Engineer: The target is a DUF465 domain-containing protein from Caulobacterales, possibly just one domain of it. The site is an almost entirely helical surface, and the binder is a 78-residue minibinder.

Target sequence: MDKAELNRVVERHKAEHEALNERLEALRSGKLHVGSRADDGSVQDETHVHISELERLKQWLAENVARYEALLGA

Starting design: SPPPLTQAEAERAAREVAREAGVPTRISRSIPGTKLHFFFFQDEEGNEVAVALVDEEAAVLLPSADTHEILGYRPPQR

Folding the sequences together gives this model.
Amino acid sequence: MDKAELNRVVERHKAEHEALNERLEALRSGKLHVGSRADDGSVQDETHVHISELERLKQWLAENVARYEALLGA
Amino acid sequence: SPPPLTQAEAERAAREVAREAGVPTRISRSIPGTKLHFFFFQDEEGNEVAVALVDEEAAVLLPSADTHEILGYRPPQR
């Protein structure tokens, strides 16, 4: 893998990581909700599950950046 | 500027990069990120082995475990 391709991969990780901060803030503050309609017609609030999922994704992205930047000799 | 990919377009690109890399193409789950689509690939035992990160610029396939390599890279198809 050449360095230019690896740098683009790192920059895409960082851009998504930053954008996830904004989405997480909206979910945590209550400005945004995630839900589904159950078979009984009730609305299931799944916002907390989605927050946890995005937090793990954000951490995974950050770990990848750290590994790839070490390879780049930054 | 190119329009964002639909879910179906992103999924197709993800399967193509997985196929080219020799990774199973069975998707266990997907996450609609903000700028990227994420597709997790599983083997026949249900273990997640790779993740495709897809946008209008490229599909990149990475191992889901901690390794230092990129499994595949597919630039825009045009």

Analyst: Every structure and binding effect here, however believable, is computed rather than measured.

Engineer: What happens with G33Q, H68E and I70Y together?

Analyst: Binder Gly33 has a backbone hydrogen bond with target Arg23. Binder His68 grazes the target's Arg67, Tyr68 and Leu71, while Ile70 rests against its Met1, Val9 and Tyr68. The variant ranks far lower, so the start remains the working design. No reliable pose emerges, and no single change can be blamed.

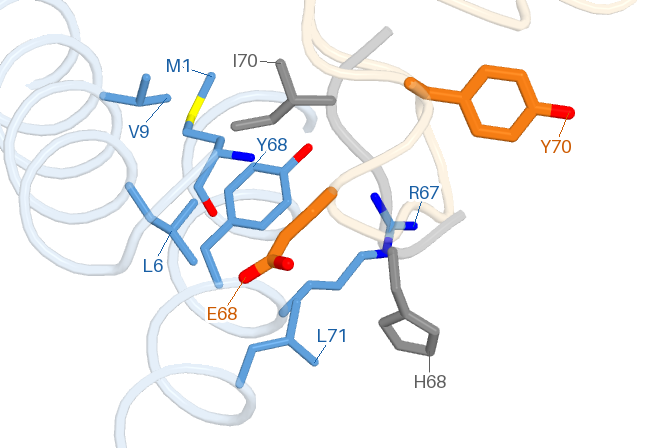
Changes I70Y and H68E, with old side chains gray, new ones orange, and target Met1, Leu6, Val9, Arg67, Tyr68 and Leu71 blue. Dashes in these pictures mark polar contacts in a single prediction; the text counts only contacts that most of the models share.

Engineer: What about Q42E?

Analyst: Binder Gln42 sits on the second strand, with no lasting target contact. The predicted effect is neutral, and the change is dropped. Glutamate finds no partner either, which probably explains why the added charge matters little.

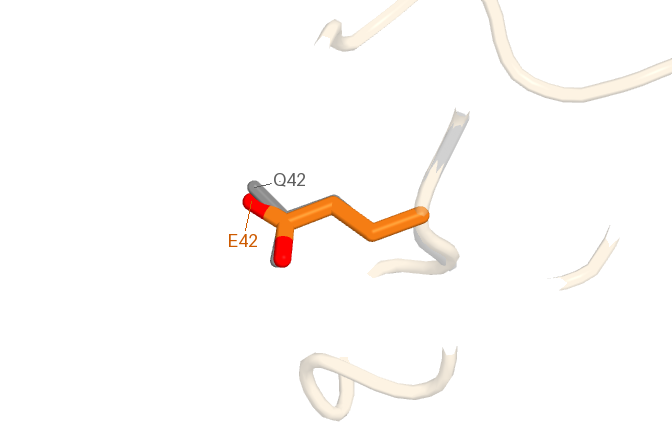
The Q42E change, with no target residue near enough to show.

Engineer: And K35Y?

Analyst: Lys35, in a binder loop, lies against target Ala15 and Ala19 and shares a backbone hydrogen bond with target Glu16. The modelled interaction gets much stronger, and this becomes the working design.

Tyrosine keeps the same partners. Alanines leave a shallow, nonpolar patch on a helix, which a flat ring plausibly covers better than a flexible, charged lysine. Elsewhere, binder Arg29 gains a salt bridge to target Glu53. Hydrogen bonding with target Arg23 passes from binder Gly33 to Thr34, and binder Thr67 switches its backbone bond from target Arg67 to Tyr68.

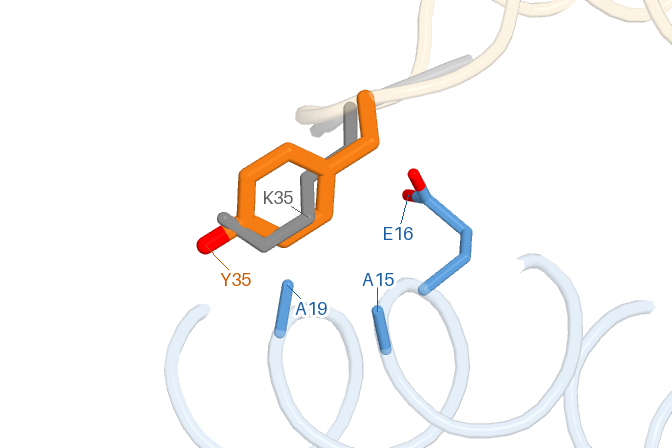
The K35Y change beside target Ala15, Glu16 and Ala19.

Engineer: How does Y35E fare?

Analyst: Binder Tyr35 covers those two alanines and has the backbone bond with target Glu16. The predicted effect is strongly negative, so tyrosine stays. The variant cannot be placed with confidence, but a carboxylate would likely suit the nonpolar patch poorly and repel Glu16.

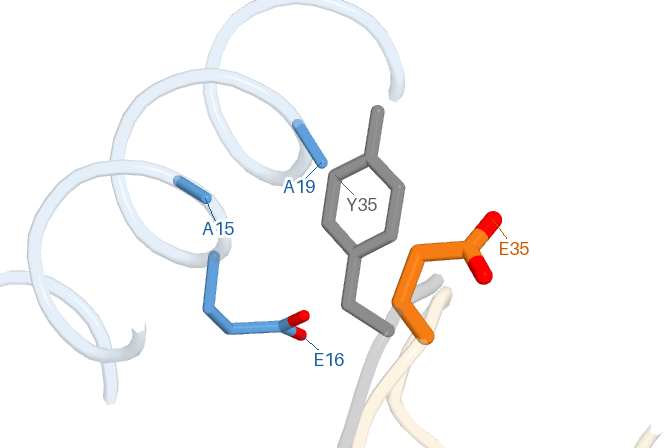
The Y35E change with target Ala15, Glu16 and Ala19.

Engineer: What does I70W do?

Analyst: Binder Ile70, in a loop, now touches target Met1 and Tyr68. With tryptophan the design ranks lower, and isoleucine is retained. The ring also reaches target Leu6 and Val9, so more contact need not mean a better fit. Its bulk may shift the binder unfavorably: binder Arg29 ends up near the like-charged target Arg56.

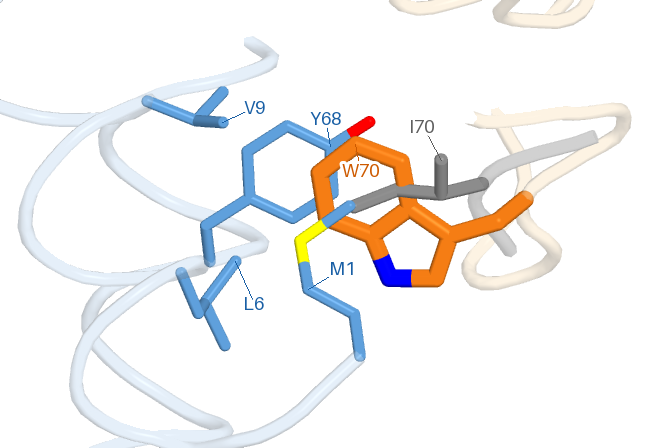
The I70W change among target Met1, Leu6, Val9 and Tyr68.

Engineer: What about Q42E with binder Tyr35 in place?

Analyst: Binder Gln42 still has no stable contact with the target. The ranking is about level, and the working design stands. Glutamate again makes no steady contact of its own.

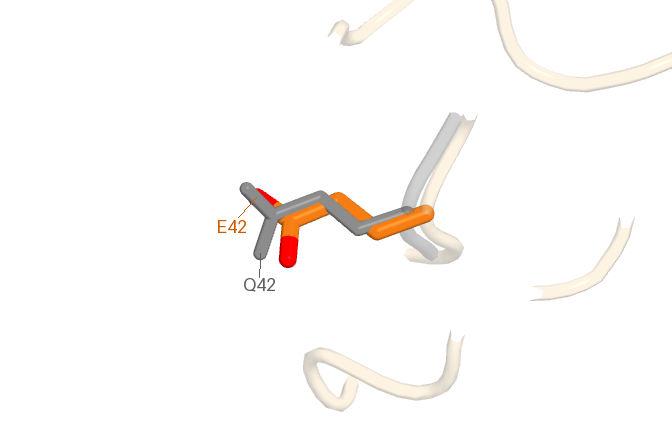
Binder change Q42E, with no target residue within drawing range.

Engineer: And P32V?

Analyst: Binder Pro32, on the first strand, has a backbone hydrogen bond with target Arg23. The modelled interaction is essentially unchanged, and proline stays. Valine preserves that bond, suggesting that it does not depend on the proline ring.

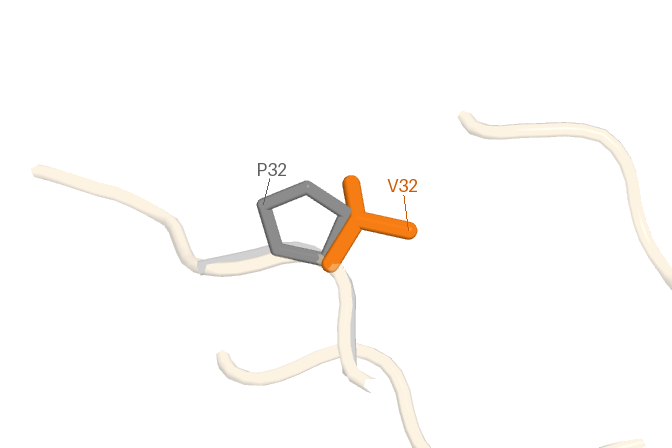
The P32V change, with no target residue close enough to draw.

Engineer: What comes of reversing a charge with D66K?

Analyst: Asp66, in a binder loop, only brushes target Arg67. The predicted effect is neutral, so the change is not kept. Lysine lies against target Glu63 and Arg67 and forms a salt bridge with Glu63. Meanwhile, the backbone bond between binder Ser64 and target Trp60 disappears, so gains and losses may cancel. Exposed salt bridges also often add little, since water already solvates both charges.

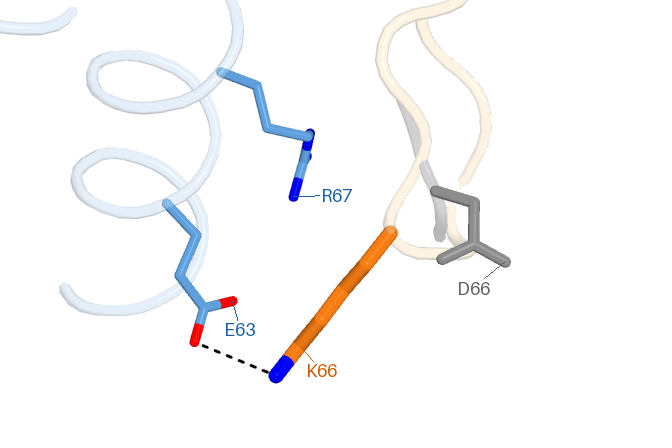
The D66K change beside target Glu63 and Arg67.

Engineer: How about Y35L, E57D and Q77P together?

Analyst: All are in binder loops. Tyr35 covers the target's alanine patch, Glu57 skims target Arg8, and Gln77 has no regular partner. The modelled interaction gets weaker, and none is carried forward.

Leucine keeps tyrosine's partners, while binder Asp57 and Pro77 make no steady contact. The salt bridge to target Glu53 goes, as do hydrogen bonds to target Arg23 and Trp60. Leucine may cover the patch less well than a ring, though its effect is not isolated.

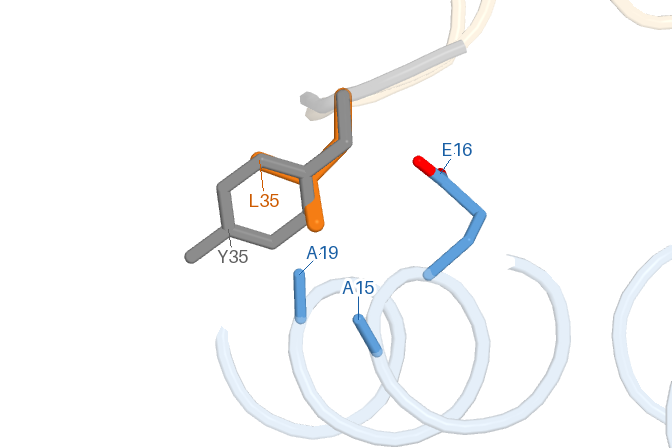
The Y35L change against target Ala15, Glu16 and Ala19.

Engineer: What happens with F38L, V60N and I70M?

Analyst: Binder Phe38, on the second strand, nestles among target Glu16, Leu57, Trp60 and Leu61. Binder Val60, on the fourth, meets target Val9, and binder Ile70 meets target Met1 and Tyr68. This variant ranks far lower and is discarded. It has no dependable pose. Shrinking an aromatic residue while making a nonpolar contact polar could undermine the hydrophobic packing, but the individual effects are unknown.

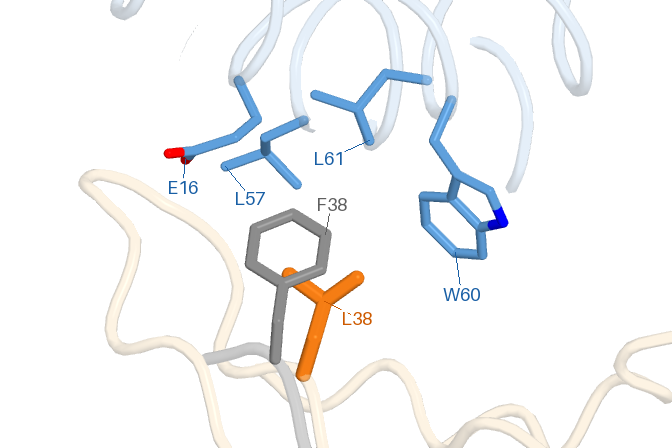
The F38L change among target Glu16, Leu57, Trp60 and Leu61.

Engineer: And V60S, S64N and H68E?

Analyst: Binder Val60 touches target Val9, binder Ser64 has its backbone bond with target Trp60, and binder His68 lightly meets target Arg67, Tyr68 and Leu71. The predicted effect is large and negative, leaving the working design as it is.

The new serine hydrogen-bonds to target Arg12, the asparagine only grazes target Trp60, and the glutamate leans on target Leu71. Binder Arg29 and Ile31 both lose their contacts with target Glu53. Both variants with a polar residue at binder position 60 fare badly, hinting that target Val9 needs a nonpolar partner, though neither tests that alone.

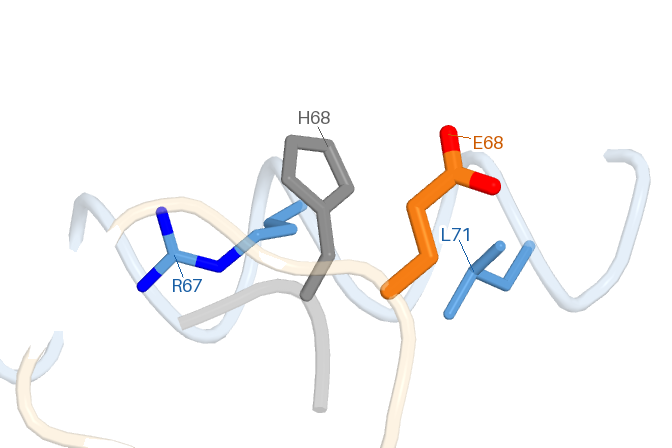
The H68E change near target Arg67 and Leu71.

Engineer: What does R29D do?

Analyst: Binder Arg29, on the first strand, makes the salt bridge with target Glu53. The modelled interaction weakens, so arginine stays. Aspartate puts a negative charge beside that glutamate, and repulsion in place of attraction is the likely cost. A new bridge from binder Glu48 to target Arg56 apparently does not make up for it.

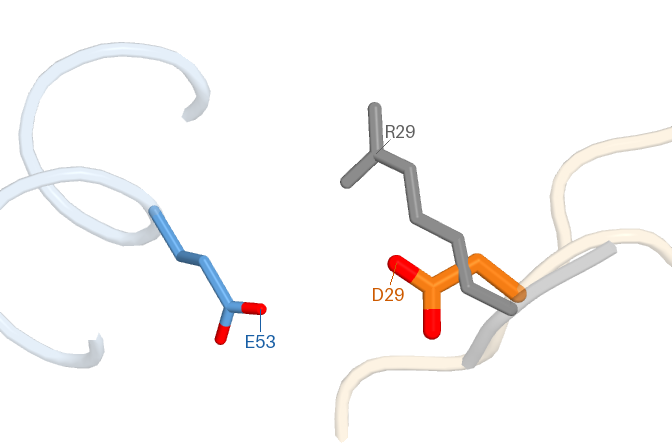
The R29D change beside target Glu53.

Engineer: How do G33W, E57A and I70K fare?

Analyst: Binder Gly33 now just brushes target Glu16 and Arg23, binder Glu57 grazes target Arg8, and binder Ile70 sits against target Met1 and Tyr68. The combination ranks much lower and is set aside. Without a trustworthy pose, contacts cannot explain why. Crowding where glycine was, or a charge at a nonpolar contact, could contribute.

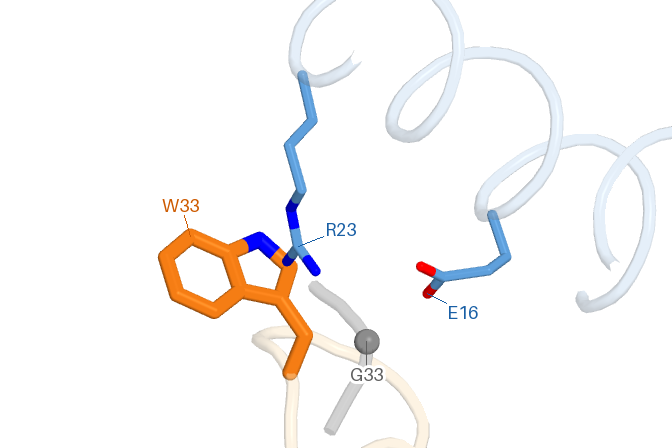
The G33W change, overlaid on the earlier design's pose, with target Glu16 and Arg23.

Engineer: What about D66I?

Analyst: Binder Asp66 has only its glancing contact with target Arg67. The ranking hardly moves, and aspartate remains. Isoleucine settles against target Trp60, Glu63 and Arg67. Since acidic, basic and nonpolar residues rank alike here, this position probably contributes little.

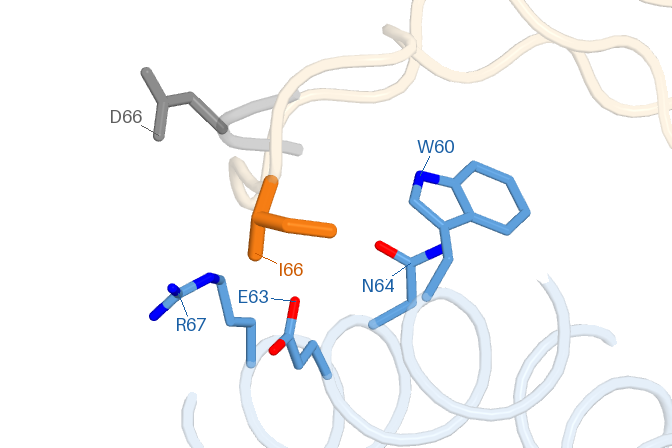
The D66I change with target Trp60, Glu63, Asn64 and Arg67.

Engineer: And L36I?

Analyst: Leu36, in a binder loop, lies along target Arg12 and Glu16, with a backbone hydrogen bond to the latter. The modelled interaction holds about steady, and leucine is kept. Isoleucine reproduces those contacts, so the different branching seems tolerated.

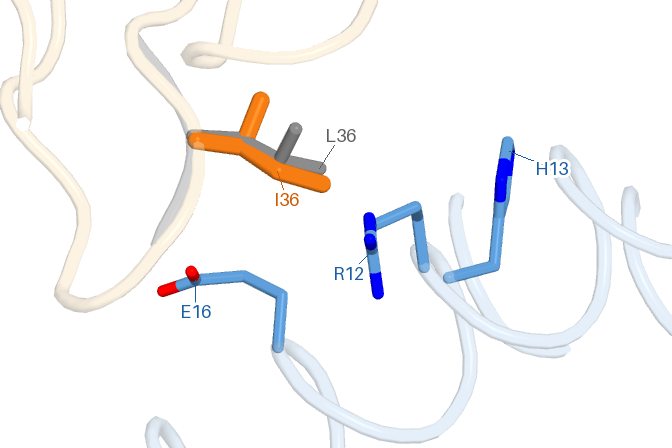
The L36I change beside target Arg12, His13 and Glu16.

Engineer: What happens with S30A, H37Y and P63A?

Analyst: Binder Ser30 and His37, on the first and second strands, have no persistent target contact. Binder Pro63, on the fourth, just reaches target Trp60. The predicted effect is strongly positive, and all three changes enter the working design.

Binder Ala63 now rests on Trp60, while binder Ala30 and Tyr37 still lack steady partners. Binder Leu53 gains contact with target His13, and binder Asp55 bridges to target Arg8 and presses against target Arg12. Binder Leu62 and Ser64 lose their contacts with Trp60, and binder Pro32 loses its bond with target Arg23. Removing proline may let the strand settle differently, or the other changes may act through the binder's fold. None can be credited alone.

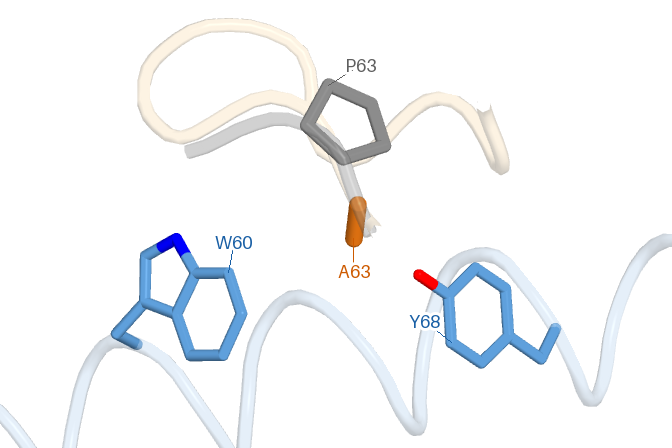
The P63A change near target Trp60 and Tyr68.

Engineer: Which design is best overall?

Analyst: The one carrying S30A, K35Y, H37Y and P63A. It ranks far higher than the start, with a confidently predicted interface.

Final sequence: SPPPLTQAEAERAAREVAREAGVPTRISRAIPGTYLYFFFFQDEEGNEVAVALVDEEAAVLLASADTHEILGYRPPQR

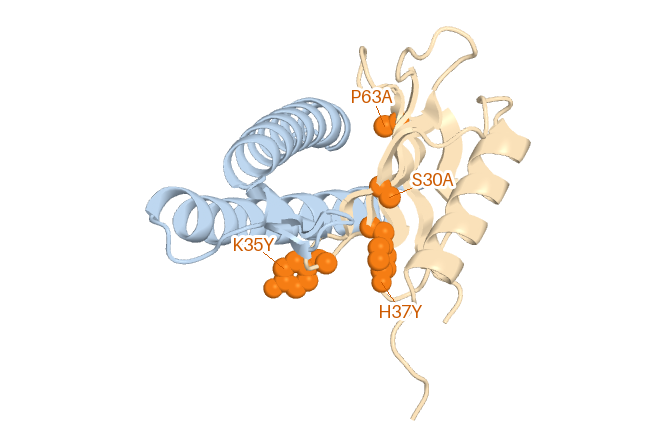
The whole final complex, with the target pale blue, the binder pale orange, and side chains that differ from the start as orange spheres.

Engineer: So what does this target want from a binder?

Analyst: Single changes give the clearest evidence. The predictions favor tyrosine's flat ring at binder position 35, over target Ala15 and Ala19, a positive side chain at 29, facing target Glu53, and isoleucine over bulky tryptophan at 70. They also favor binder Ala30, Tyr37 and Ala63 as a set.

In the final model, nonpolar binder residues Ile31, Phe38, Val51, Leu53 and Ala63 cover the target's Leu57, Trp60 and Leu61. Binder residues 34 to 36 make backbone hydrogen bonds with target Glu16, and acidic residues 55 to 57 pair with target Arg8 and Arg12.

The predictions argue against negative charge at binder positions 29 and 35. Less certainly, because the changes come in groups, they disfavor bulk at 33, a smaller residue at 38 and polarity at 60. The substitutions at 32, 36, 42 and 66 make little difference, even where they add contacts.